# Recognising a SpoIIAA-like protein with a minibinder

A surface that mixes nonpolar side chains, charges and exposed backbone poses a problem of matching: a binder must cover the nonpolar patches while giving each polar group it buries a partner in place of water. Here that surface spans helices, strands and loops of a SpoIIAA-like protein from Phyllobacteriaceae. Every structure and binding outcome below comes from computation, and none from measurement.

Target sequence: MLPLDRIPAVKRVGTSTLQVFALEISDDFSSADAENMLGLLEGAYTIRDRINLLIRIVGLQSFDVSDLSGDTARLLREETSEHVARCAIIGESGWASDIASLLSPRIEIETFDPDDEERAWAFVGAVEAAGKA

Starting binder, 92 residues: SFKKELDKIIKELEKIKKKAKPNDALTLLEIIGLLKKIKNDVKPGTYEVRFEVKDKGGKKQVNLQLTHTDKKGVFFYFYFNQLVELKPKKNQ

The two are predicted to dock like this:
């Protein structure tokens, strides 16, 4: 197991509505991070059965899901197909394509350059929570 | 047992959630939902969980790691490290 103070590549981003679930992905994304993302999404599904998803990629250095089990990959695709209507991915096109490959091809996925972040939020129907208040 | 350990962690997280500011409370609610789902569908293999909460002056640093390992390797890996901001106390 990793040290408890290690920061995961995937973290929750605050949103203006429960209808939208947002994540930020950074640094090094591995198969363990894909499994972590599935877990966070499954947590989100316990709150709302149907959501829009926003994924913001910031400073990603590597993407390697070669160790991801077929069962986990299948669950990611099946559950996003069932629970996610729209997905906005903010980031460089190569990284955005890599992240999109983990999700169901049946959902409406749009990618946005980092300078178009406001359009990404509009696509999913939320604004970022301004801060922890 | 693993289920009893999860119950203890869930109870601790619920106590923190009750005092947390709204965005952090929502994040904790999502984590609690996941732990309950895992508890209700324990699969063959080994589960490891590490949980630690530290006081940080009006905040709680919450650390949680959970893995599930079987013959094929680690199928589920979750870690959570967040500084949870607490609501101001009602005193007076």
């Amino acid at each position: 197991m990793l040290p408890l103070d290690r920061i995961p590549a995937v973290k929750r981003v605050g949103t203006s509505t429960l209808q939208v679930f947002a994540l930020e992905i950074s640094d090094d994304f591995s198969s363990a991070d894909a499994e972590n993302m599935l877990g966070l999404l499954e947590g989100a599904y316990t709150i709302r059965d149907r959501i829009n998803l926003l994924i913001r990629i910031v400073g990603l250095q590597s993407f390697d899901v070669s160790d991801l089990s077929g069962d986990t990959a299948r669950l990611l695709r099946e559950e996003t197909s069932e629970h996610v209507a729209r997905c906005a991915i903010i980031g460089e096109s190569g990284w955005a394509s890599d992240i999109a490959s983990l999700l169901s091809p049946r959902i409406e996925i749009e990618t946005f350059d980092p300078d178009d972040e406001e359009r990404a939020w509009a696509f999913v129907g939320a604004v970022e929570a301004a801060g922890k208040a | 047992s693993f289920k009893k350990e999860l119950d203890k962690i869930i109870k601790e997280l619920e106590k923190i959630k009750k005092k947390a500011k709204p965005n952090d409370a929502l994040t904790l609610l999502e984590i609690i939902g996941l732990l309950k789902k895992i508890k209700n569908d324990v699969k063959p293999g080994t589960y490891e969980v590490r949980f630690e909460v530290k006081d940080k002056g009006g905040k709680k640093q919450v650390n949680l790691q959970l893995t599930h390992t079987d013959k094929k390797g680690v199928f589920f890996y979750f870690y959570f490290n967040q500084l949870v901001e607490l609501k101001p106390k009602k005193n007076q």

The binder presents its second helix and three strands to the target. Each substitution is made in the binder and compared with the best design so far.

## Trial 1: p.Tyr79Glu

Against the target, p.Tyr79Glu makes for a much worse predicted binder. Tyr79, on the third strand, rests against target Leu2, whereas the glutamate variant has no reliable modelled pose. A carboxylate is presumably a poor replacement for a ring beside leucine.

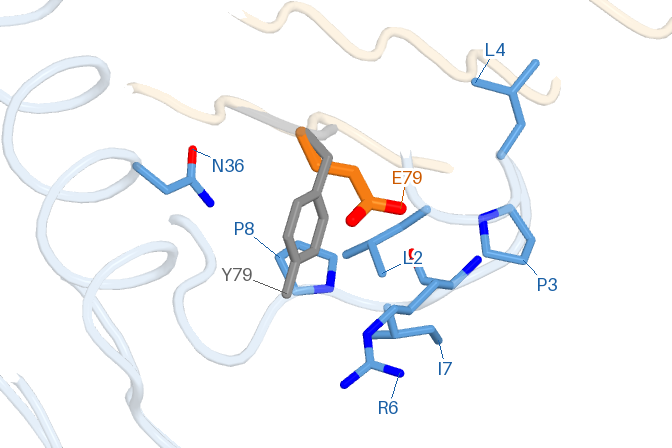
p.Tyr79Glu on the earlier pose near target Leu2, Pro3 and Asn36, with the old side chain gray, the new orange and target residues blue. Throughout, dashed lines are the polar contacts of just the one model drawn; some don't hold up in repeat predictions, and the text doesn't count them.

## Trial 2: p.Glu52Leu

For the p.Glu52Leu variant, predicted binding deteriorates sharply. Glu52, on the first strand, lies against target Leu4, and with leucine no convincing complex emerges. Pairing leucines looks chemically reasonable, and the contacts do not explain the loss.

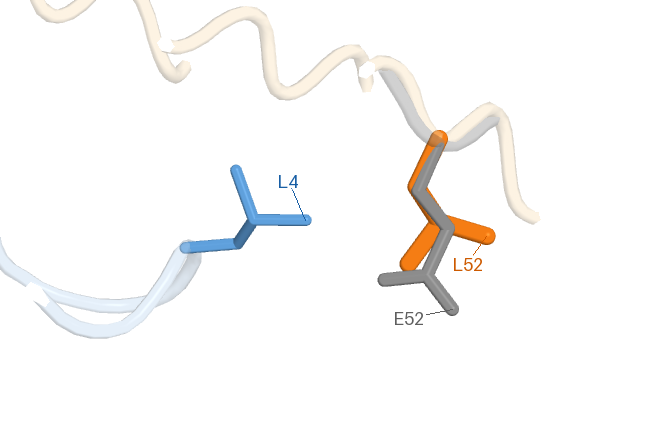
p.Glu52Leu on the earlier pose, beside target Leu4.

## Trial 3: p.Leu29Trp

With p.Leu29Trp, the binder is expected to grip far more firmly. Leu29, on the second helix, meets target Ile47. Tryptophan also reaches Leu18, which binder Leu26 releases, and Ala133. Nearby, binder Pro22 settles against target Ala130 and Gly131, and binder Asn23 hydrogen-bonds to the Gly131 backbone. The broad indole probably draws this nonpolar patch and the target's C-terminal tail together. This becomes the best design so far.

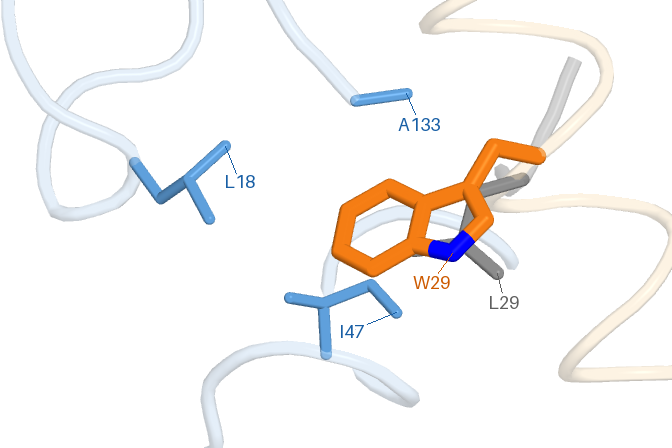
p.Leu29Trp with target Leu18, Ile47 and Ala133.

## Trial 4: p.Glu30Trp

The substitution p.Glu30Trp makes for a much poorer binder in the model. Glu30, on the same helix, forms a salt bridge with target Arg12 and touches Gly43 and Ile47. Tryptophan adds target Leu18, Phe21 and Ala44 but forfeits the bridge, while binder Trp29 loses Leu18. Binder Asn23 turns from target Gly131 to Arg12. The extra nonpolar contact apparently cannot repay these losses.

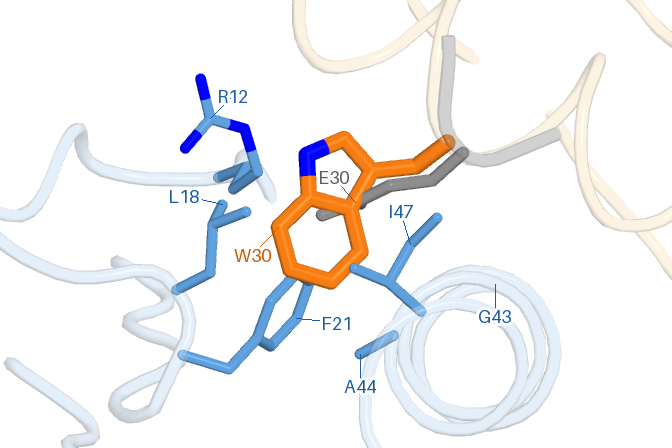
p.Glu30Trp with target Arg12, Leu18, Phe21 and Ile47.

## Trial 5: p.Tyr77Phe

For p.Tyr77Phe, binding probably deteriorates greatly. Tyr77, on the third strand, lies against target Glu35; without its hydroxyl, the complex cannot be modelled with confidence. This suggests that the acidic neighbourhood needs a polar group.

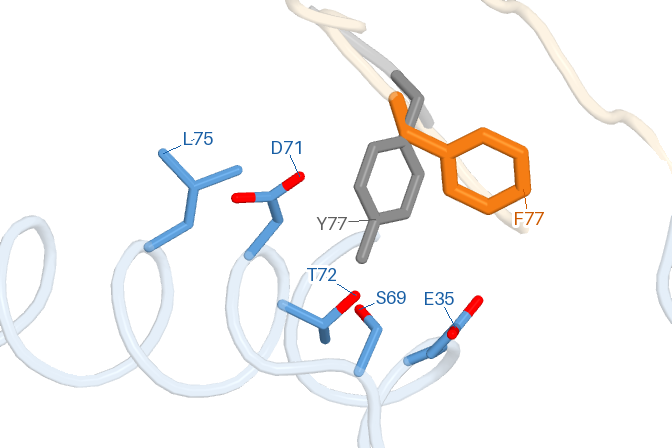
p.Tyr77Phe on the earlier pose, near target Glu35, Ser69 and Asp71.

## Trial 6: p.Trp29Val

The p.Trp29Val binder is predicted to hold the target far less firmly. Where tryptophan spans target Leu18, Ile47 and Ala133, valine only grazes Ile47. The Asn23 bond to target Gly131 and the Lys54 salt bridge to target Asp5 also vanish. Valine seems too small for the patch.

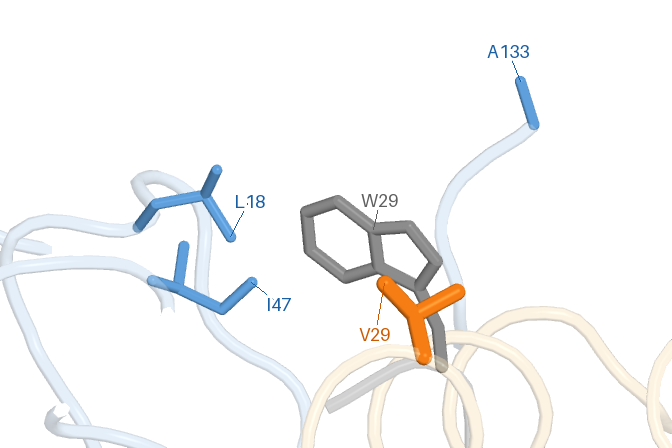
p.Trp29Val with target Leu18, Ile47 and Ala133.

## Trial 7: p.Asn81Gln

Against the target, p.Asn81Gln gives a worse predicted binder. Asn81, on the third strand, hydrogen-bonds to the backbone of target Arg6. Glutamine keeps the main-chain bond to target Asn36, but bonds to the Pro3 backbone instead of Arg6 and touches Pro8. Binder Gln65 loses its bond to target Leu2, so the extra methylene may misalign the N-terminal segment.

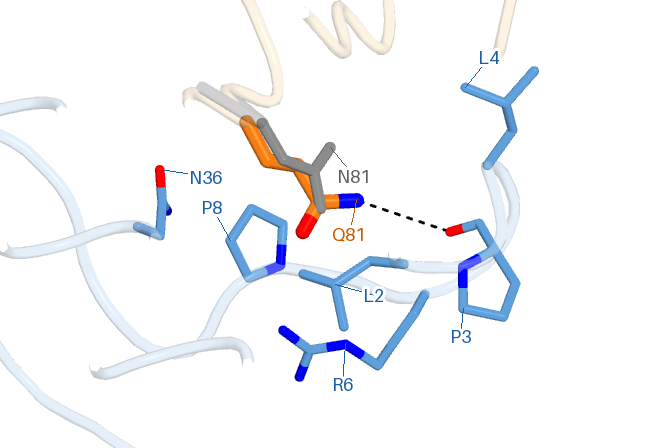
p.Asn81Gln with target Pro3, Arg6, Pro8 and Asn36.

## Trial 8: p.Glu30Asp

For p.Glu30Asp, computed binding deteriorates. Aspartate retains the salt bridge to target Arg12 and the contact with Gly43, but no longer meets Ile47, and binder Trp29 loses target Ala133. Length evidently matters here as well as charge.

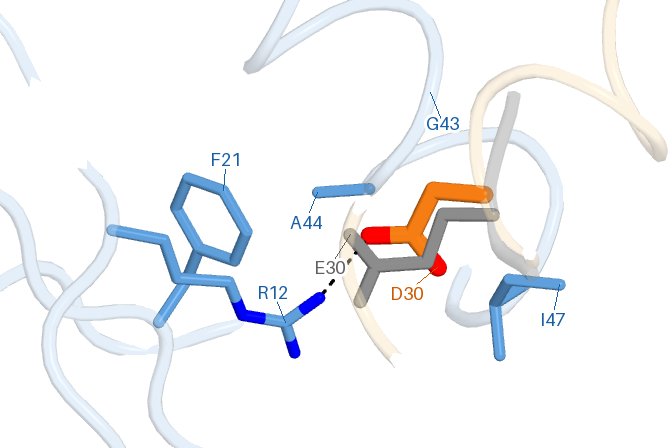
p.Glu30Asp with target Arg12, Gly43 and Ile47.

## Trial 9: p.Arg50Ile

With p.Arg50Ile, the expected grip is far weaker. Arg50, on the first strand, lies along target Met1 and Leu4, while the isoleucine variant finds no dependable pose. Arginine's reach or its charged tip may be what is missing.

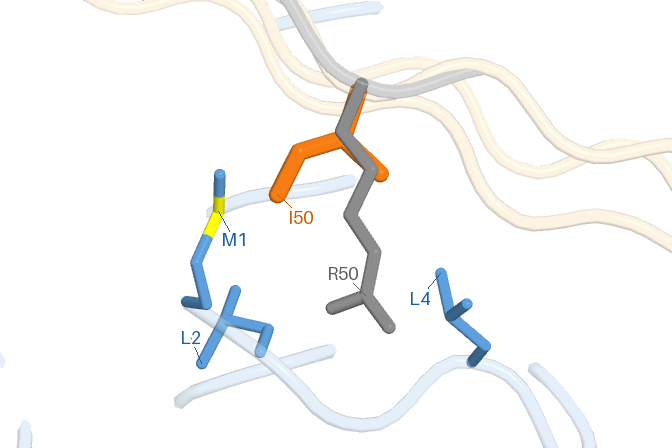
p.Arg50Ile on the earlier pose, near target Met1, Leu2 and Leu4.

## Trial 10: p.Arg50Val

The substitution p.Arg50Val makes for a far worse binder in prediction. Again no credible pose replaces arginine's contacts with target Met1 and Leu4. Short, β-branched side chains appear unsuitable despite these nonpolar neighbours.

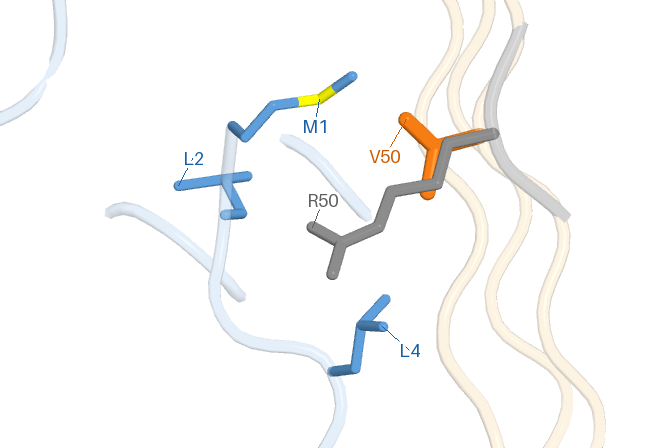
p.Arg50Val on the earlier pose, near target Met1, Leu2 and Leu4.

## Trial 11: p.Gln82Glu

For p.Gln82Glu, binding probably persists about unchanged, and the variant is not retained. Gln82, on the third strand, hydrogen-bonds to the backbone of target Val10 and touches Leu40; glutamate merely brushes Lys11. The pose shifts, and new helix contacts with target Arg12, Leu18 and Phe21 may offset those lost at the C-terminal tail.

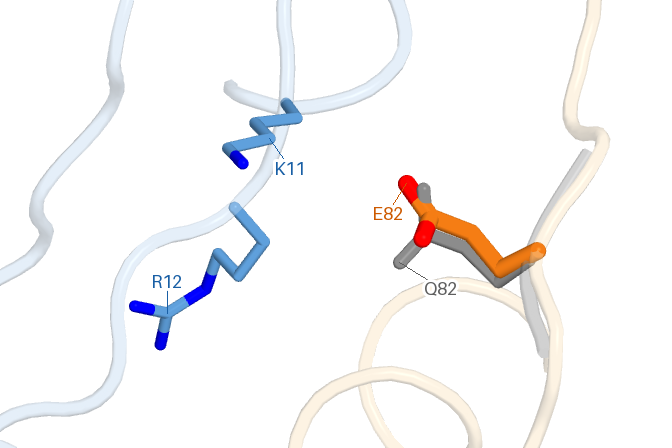
p.Gln82Glu near target Lys11 and Arg12, with the old binder laid onto the new pose.

## Trial 12: p.Tyr79Phe

The p.Tyr79Phe binder is modelled to grip about as firmly, and tyrosine stays. Phenylalanine preserves the contacts with target Leu2, Glu35 and Asn36 but drops the hydrogen bond to the Pro3 backbone, while binder Tyr77 gains one to target Glu35. The ring seems to matter more than the hydroxyl.

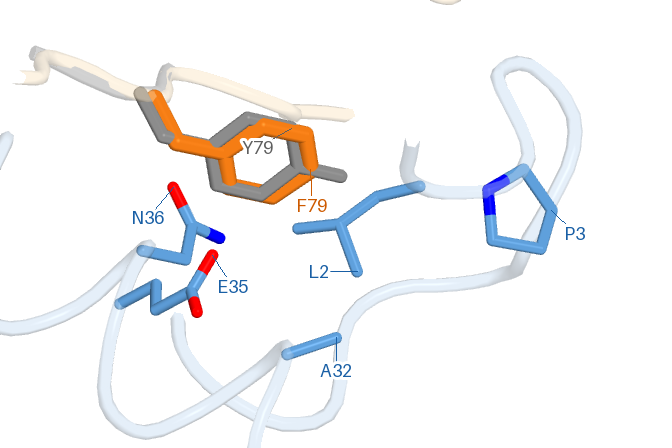
p.Tyr79Phe with target Leu2, Pro3, Glu35 and Asn36.

## Trial 13: p.Pro22Asn

Against the target, p.Pro22Asn leaves predicted binding essentially unchanged and is not adopted. Pro22, early in the second helix, rests on target Ala130 and Gly131, which asparagine only skims. Binder Leu26 regains target Leu18, perhaps in compensation.

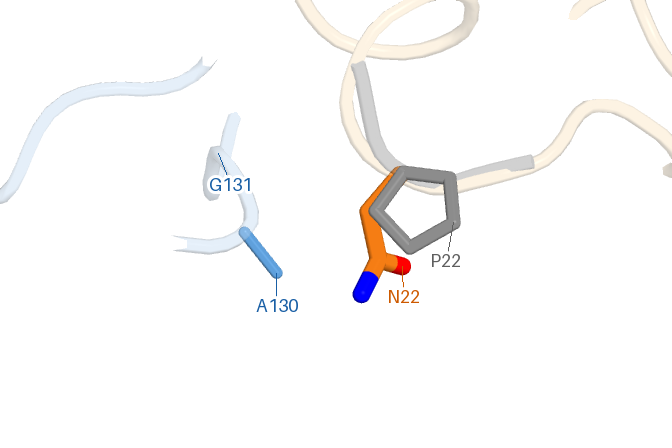
p.Pro22Asn with target Ala130 and Gly131.

## Trial 14: p.Tyr77Arg

For p.Tyr77Arg, binding probably improves. Tyrosine simply lies against target Glu35, whereas arginine forms a salt bridge with it and a hydrogen bond to Ser69. A positively charged donor plausibly suits this acidic spot, consistent with the result for phenylalanine. Arg77 joins Trp29 in the best design so far.

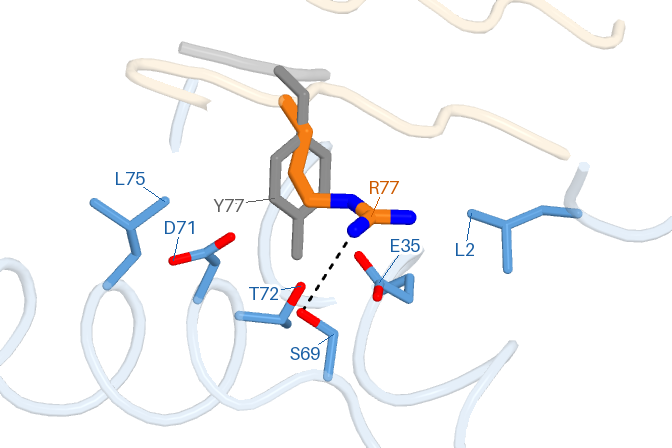
p.Tyr77Arg with target Glu35, Ser69 and Asp71.

## Trial 15: p.Tyr79Glu

In this newer background, p.Tyr79Glu yields a far looser predicted grip. Tyrosine contacts target Leu2, Pro3, Ala32, Glu35 and Asn36. Glutamate keeps only Glu35 among these and forms a salt bridge with Arg6, while the pose shifts and the helix loses contacts with the C-terminal tail. The ion pair apparently cannot replace the ring.

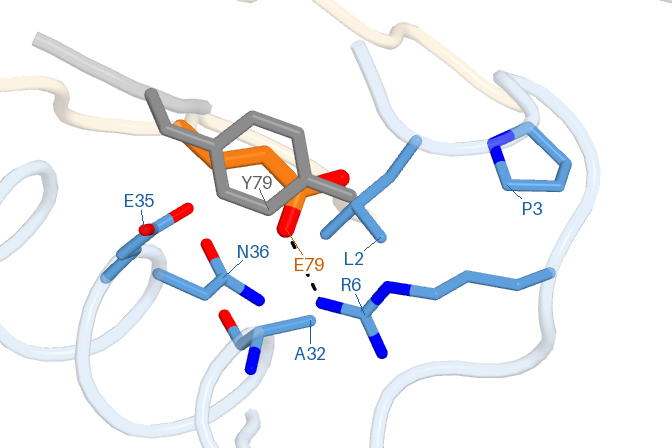
p.Tyr79Glu with target Leu2, Arg6, Glu35 and Asn36.

## Trial 16: p.Asn23Glu

The substitution p.Asn23Glu makes for a much worse modelled binder. Asn23, on the second helix, hydrogen-bonds to the backbone of target Gly131; glutamate hardly reaches Arg12, Gly14 or Gly131. Binder Leu26 and Trp29 both lose target Ala133. Unlike an amide, a carboxylate cannot donate a hydrogen bond, which may release the tail.

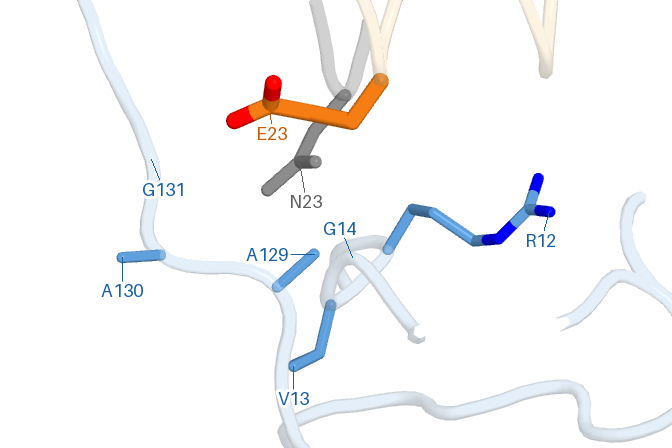
p.Asn23Glu with target Arg12, Gly14 and Gly131.

## Trial 17: p.Glu52Tyr

For p.Glu52Tyr, predicted binding improves, and the substitution is kept. Glu52 now makes only glancing contact with target Leu4, whereas tyrosine sits against it, and binder Lys56 gains a salt bridge to target Asp5. Since leucine fared badly here, albeit in the starting background, ring shape or a polar tip may count for more than hydrophobicity alone.

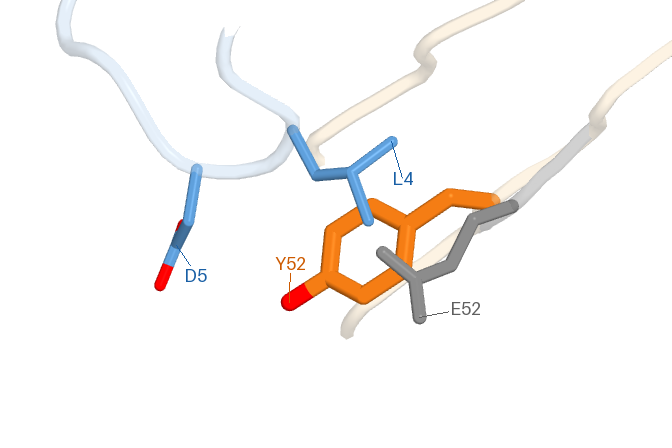
p.Glu52Tyr with target Leu4 and Asp5.

## The resulting design

The best design overall is p.Leu29Trp/p.Glu52Tyr/p.Tyr77Arg. It is predicted to bind far better than the start, with a confidently modelled interface.

Final sequence: SFKKELDKIIKELEKIKKKAKPNDALTLWEIIGLLKKIKNDVKPGTYEVRFYVKDKGGKKQVNLQLTHTDKKGVFFRFYFNQLVELKPKKNQ

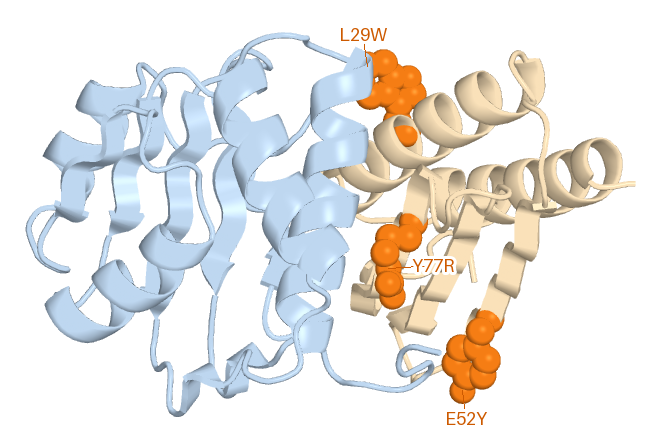
The final complex, with the target pale blue, the binder pale orange and the substituted side chains as orange spheres.

## What the target asks of a binder

On the binder's helix, the predictions favor a large aromatic at 29 to span target Leu18, Ile47 and Ala133, glutamate at 30 to pair with target Arg12, and asparagine at 23 to hold the target's Gly131 backbone. On the strands, they favor arginine at 50 and tyrosine at 52 against target Leu4, arginine at 77 opposite target Glu35, an aromatic ring at 79 beside target Leu2, and asparagine at 81 for the target's Arg6 backbone. Binder positions 22 and 82 each tolerate the replacement tried.

They disfavor valine at 29, tryptophan or aspartate at 30, glutamate at 23 or 79, and glutamine at 81. They also warn against purely nonpolar replacements at binder positions 50, 52 and 77, even where the neighbouring target surface looks hydrophobic.